# Binder design review: DUF4158 domain-containing protein

The target is a DUF4158 domain-containing protein from Bacillus cereus.

Target sequence: MLNPQELALVTSKHKTTRVGFAVLLKYFQIEYCFPSGKSEVPKNMLHFIAKQLQLPLELYSSYQFGSRTTHRHKQEILQLFGFKEEQDEDREYIQTWLYN

Starting binder: EERYVIIMDLSSKEDMNKVRDVIFEVAKNLKPKREANRGTFYDENGEELMLVVAMLLAGNGYRVVIRTPYRYAEELVKKLRELGIVIDRVEPAQ

Every structure and binding outcome here is a computed prediction, not a measurement.

## The Leu98 patch and the sheet face

The first candidate carries G39V, at a binder glycine that only grazes target Leu98. The score is essentially unchanged, so the starting design remains the incumbent. Val39 rests against Leu98, but hydrogen bonds to target Tyr93 and Tyr99 disappear, perhaps cancelling the gain.

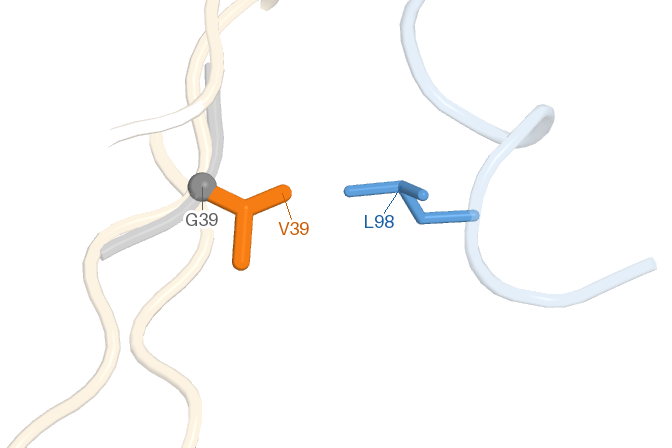
G39V beside target Leu98, with the old residue gray, the new orange and target residues blue. Each close-up shows one of several predicted models, with close polar atoms joined by dashes; the discussion ignores those that don't recur across predictions.

L57F and V65E replace sheet residues touching target Phe83 and Tyr32, respectively. The predicted effect is negative. No reliable bound arrangement emerges, so contacts cannot show whether bulk or charge is responsible.

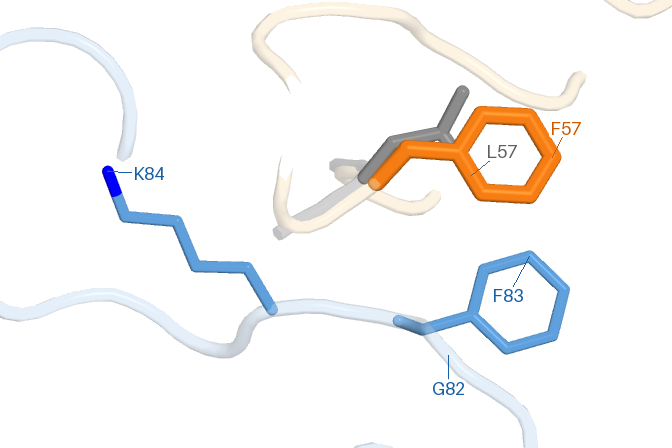
L57F near target Gly82, Phe83 and Lys84.

R20L changes a helix arginine lying against target Trp97. It scores about level with the incumbent and is dropped. Leu20 reaches target Trp97, Leu98 and Asn100, though losses elsewhere may offset that wider coverage.

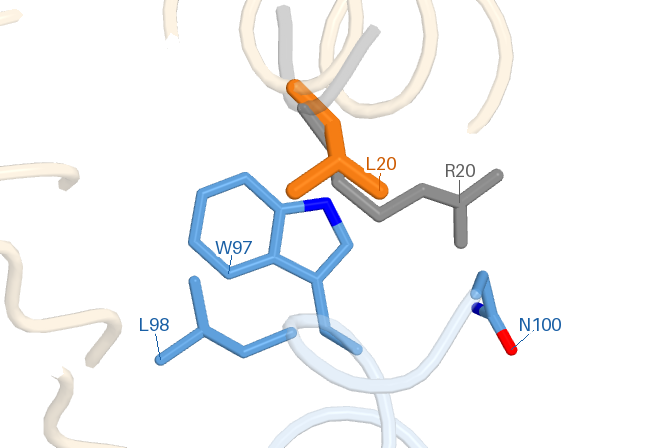
R20L with target Trp97, Leu98 and Asn100.

R34A shortens a strand arginine that touches target Leu98 and Tyr99 and hydrogen-bonds to both. The predicted effect is neutral, and the incumbent stays. Ala34 loses Leu98 but still bonds to Tyr99 through its own backbone, suggesting the long side chain is dispensable.

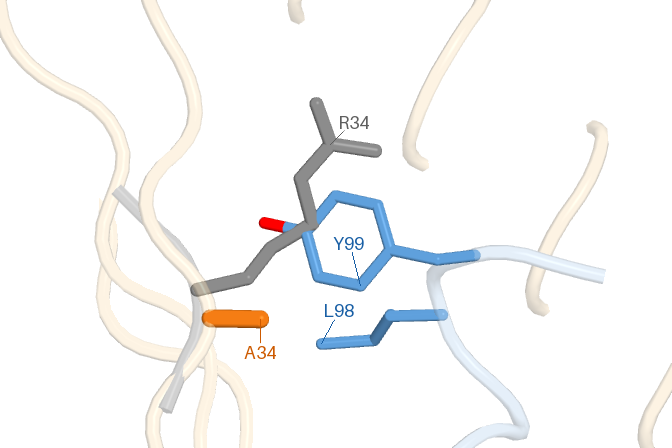
R34A with target Leu98 and Tyr99.

## Glu31, Glu40 and the end of the target helix

G39V returns with L51Y; binder Gly39 skims target Leu98, while Leu51, in the fourth strand, has no steady partner. This candidate is far superior by the score and becomes the incumbent. Val39 meets Leu98, and Tyr51 leans on target Glu31 and hydrogen-bonds to its backbone. Since G39V alone is neutral, the tyrosine's reach and hydroxyl probably matter, independently or together with valine.

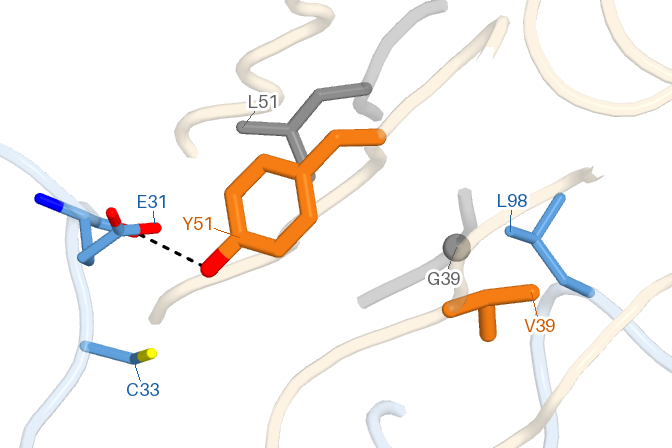
L51Y and G39V with target Glu31, Cys33 and Leu98.

R20E reverses the charge of a residue now touching target Trp97, Leu98 and Asn100. The predicted effect is strongly negative. Glu20 keeps Trp97 and Leu98, but binder Arg38 loses its salt bridge to target Glu40. Given the earlier tolerance of leucine, added negative charge is a likelier cause than the missing arginine.

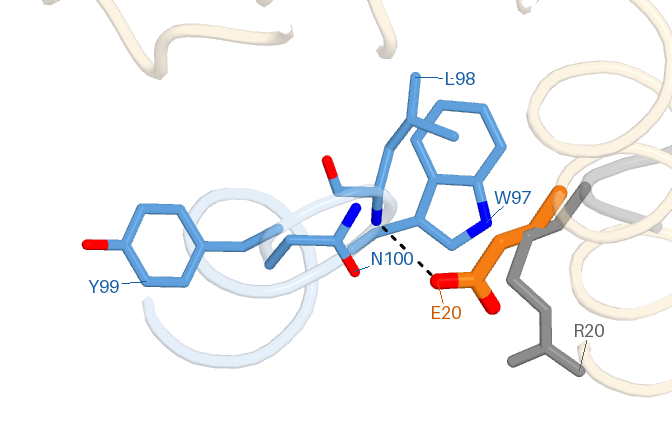
R20E with target Trp97, Leu98, Tyr99 and Asn100.

R67L replaces a fifth-strand arginine salt-bridged to target Glu31. By the score it is far inferior, and no dependable complex is predicted. Leucine cannot pair with a carboxylate, so that bridge probably helps anchor the binder.

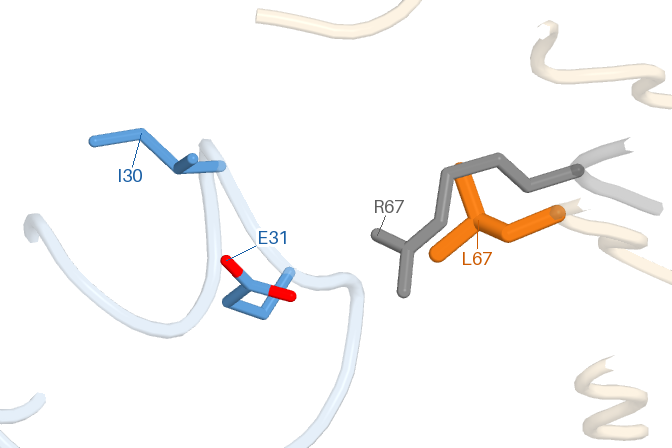
R67L near target Ile30 and Glu31.

R34P and E35K alter the second strand, where Arg34 bonds to the target's Leu98 backbone and touches Tyr99, and Glu35 sits near like-charged target Glu40. The predicted effect is positive, and both are kept. Pro34 retains the Tyr99 contact, Lys35 salt-bridges Glu40, and binder Ala36 regains its backbone bond to Tyr99. Relieved repulsion and a stiffer backbone could each contribute.

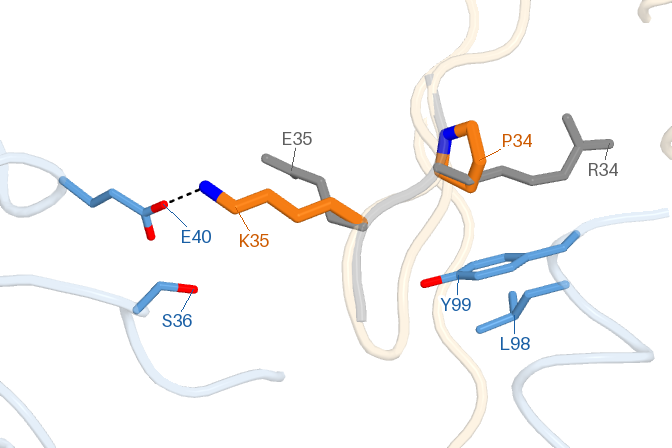
R34P and E35K with target Ser36, Glu40, Leu98 and Tyr99.

F41Y adds a hydroxyl to a third-strand ring with no lasting target contact. Superior by the score, it joins the incumbent. Tyr41 only brushes target Leu98, so the benefit may be indirect: binder Val39 settles against Leu98 and Tyr99, and binder Val19 against target Trp97.

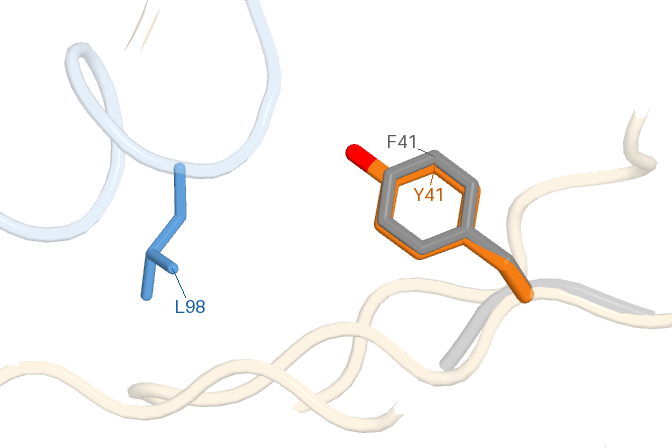
F41Y near target Leu98.

## The Gly82–Glu86 loop and its surroundings

V5A and R63F change sheet residues resting on target Tyr32 and Phe83, respectively. The pair is inferior by the score. Phe63 touches both rings, but Ala5 loses contact and binder Asn60 no longer bonds to target Lys84. The new aromatic packing apparently fails to cover those losses.

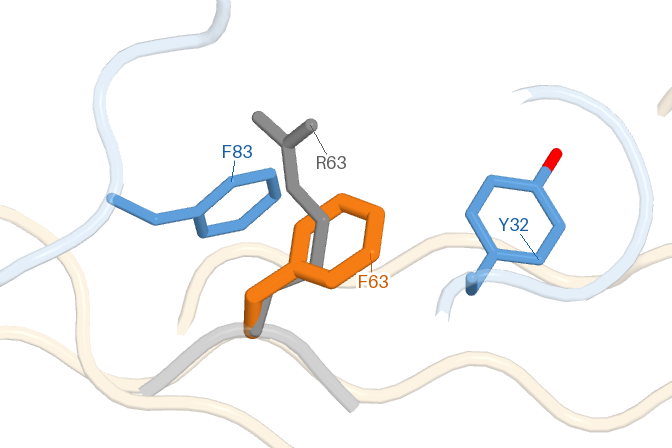
R63F with target Tyr32 and Phe83.

V39A trims the valine against target Leu98 and Tyr99, while L57I reshapes the leucine against target Phe83. A large negative effect is predicted. Ala39 hardly reaches Leu98, whereas Ile57 still meets Phe83. Lost hydrophobic packing is a plausible cause, although neither swap is isolated.

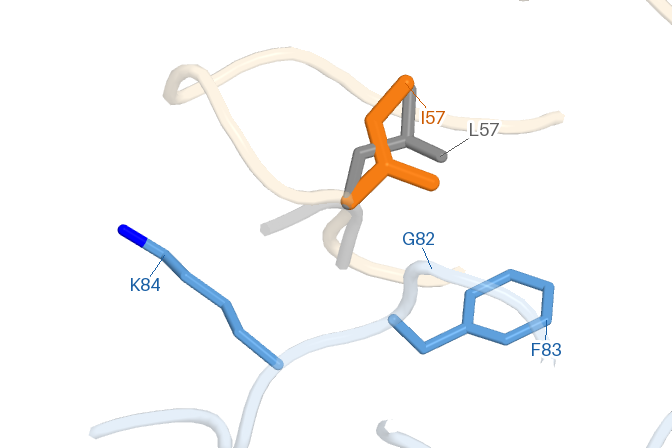
L57I with target Gly82, Phe83 and Lys84.

K35Y, L56M and L57N come together. Binder Lys35 pairs with target Glu40; Leu56 bonds backbone to backbone with target Lys84 and touches Glu86 and Asp90; Leu57 meets target Phe83. The candidate scores as far inferior. Tyr35 trades the salt bridge for hydrogen bonds to target Ser36 and Glu40, Met56 shifts its backbone bond to Glu86, and Asn57 sets a polar amide against Phe83. Disturbed strand pairing and poorer hydrophobic cover may both count.

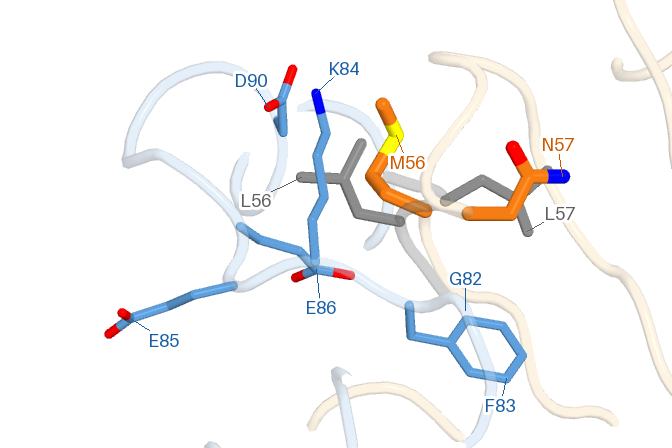
L56M and L57N with the target's Gly82–Glu86 loop and Asp90.

## The Tyr93–Trp97 helix face

A54R and A58I enlarge a strand alanine touching target Trp97 and a loop alanine backbone-bonded to target Gly82. The predicted effect is sharply negative. Arg54 adds target Ile94 and Ile58 adds target Phe83, but binder Val52 leaves Trp97 and binder Met16 leaves target Tyr93. The extra bulk may push neighbors out of place.

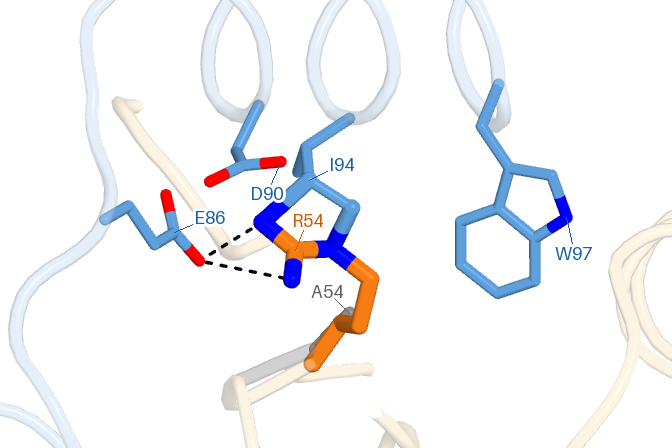
A54R with target Glu86, Asp90, Ile94 and Trp97.

K13L and M16V alter the binder helix, where both residues touch target Tyr93 and Met16 also meets Trp97. The score puts this candidate far below the incumbent. Leu13 keeps Tyr93, but Val16 holds only Trp97, which loses binder Val19 and Val52. A short, branched side chain may be unable to span both rings, though either swap could be responsible.

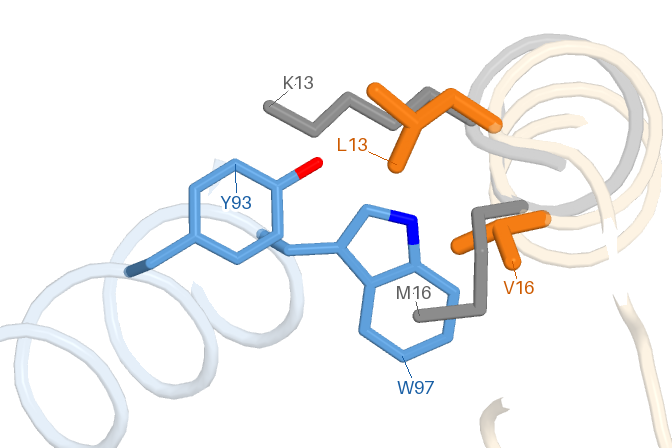
M16V and K13L with target Tyr93 and Trp97.

Y51N, L56Q and Y62M replace, respectively, the binder's partners for target Glu31, the Lys84 region, and Tyr93 with Ile94. Together they have a strongly negative predicted effect. Asn51 loses steady contact, Gln56 preserves the backbone pairing, and Met62 moves to target Trp97. Removing the tyrosines plausibly loosens separate parts of the interface at once.

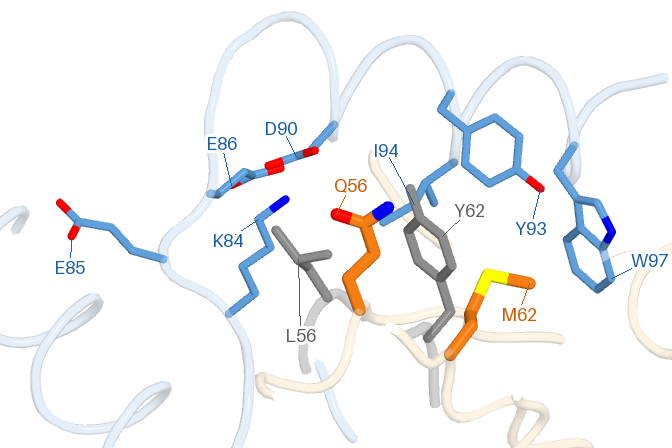
L56Q and Y62M with target Lys84, Asp90, Tyr93, Ile94 and Trp97.

## Around Tyr32 and Phe83

K35S, M55Q and E91V change the lysine paired with target Glu40, a methionine among target Phe28, Tyr32 and Phe83, and a glutamate grazing Tyr32. The result is superior by the score and becomes the incumbent. Ser35 hydrogen-bonds to target Ser36 and, through its backbone, Tyr99. Gln55 bonds to the Tyr32 backbone while keeping Phe83, and Val91 has no steady contact. Binder Arg38 and Tyr51 also gain bonds to target Tyr27 and Glu31, respectively. This polar network may outweigh the lost salt bridge, but no single swap can be credited.

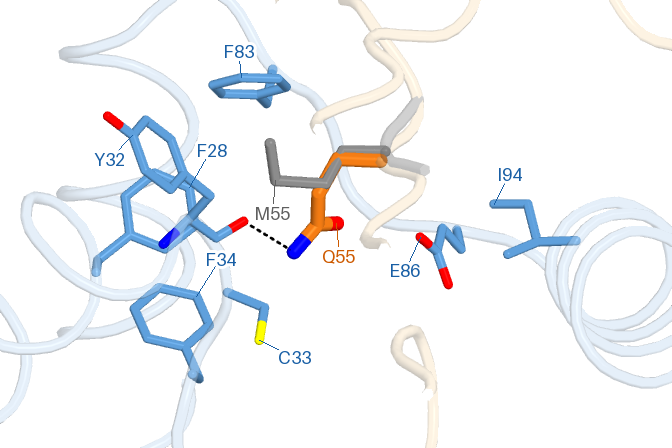
M55Q with target Phe28, Tyr32, Cys33 and Phe83.

R20I, R63Y and V65F replace residues lying against target Trp97, Phe83 and Tyr32, respectively. The predicted effect is negative. Each keeps its partner and Tyr63 adds Tyr32, but binder Val5 loses Tyr32, while binder Met16 loses target Tyr93 and its backbone bond to Trp97. The added rings may crowd Tyr32 and shift the binder.

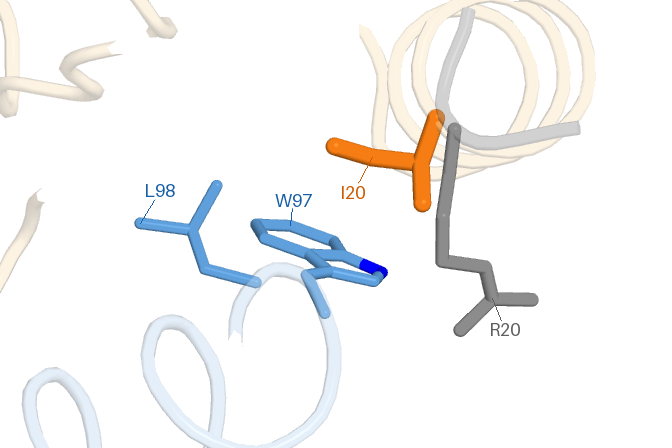
R20I with target Trp97 and Leu98.

## What the interface asks of a binder

The best design, far superior to the start by the score, carries R34P, E35S, G39V, F41Y, L51Y, M55Q and E91V.

Final binder: EERYVIIMDLSSKEDMNKVRDVIFEVAKNLKPKPSANRVTYYDENGEELMYVVAQLLAGNGYRVVIRTPYRYAEELVKKLRELGIVIDRVVPAQ

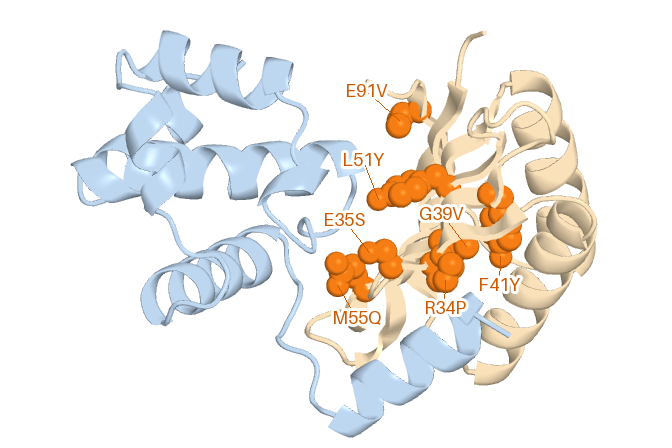
The final complex, target pale blue and binder pale orange, with side chains that differ from the start as orange spheres.

The predictions favor closely fitted hydrophobic cover over the target's Tyr93–Tyr99 stretch, supplied by binder Met16, Val39, Val52, a small Ala54 and an aromatic Tyr62, with Tyr41 nearby. Along the target's Gly82–Lys84 segment, they favor backbone pairing from binder Leu56 and Ala58, with Leu57 against target Phe83.

Around target Glu31 and Glu40, they favor positive charges and hydrogen-bonding groups: binder Arg67 and Tyr51 for Glu31, Arg38 for Glu40, and Ser35 and Gln55 for the intervening target loop. Binder position 34 can do without a long side chain, and position 20 tolerates leucine.

The computed outcomes argue against glutamate at binder position 20 and against losing Arg67. Less certainly, because the swaps come in groups, they discourage shrinking binder residues 16, 39 or 51, enlarging 54 and 58, or adding rings at 57, 63 and 65.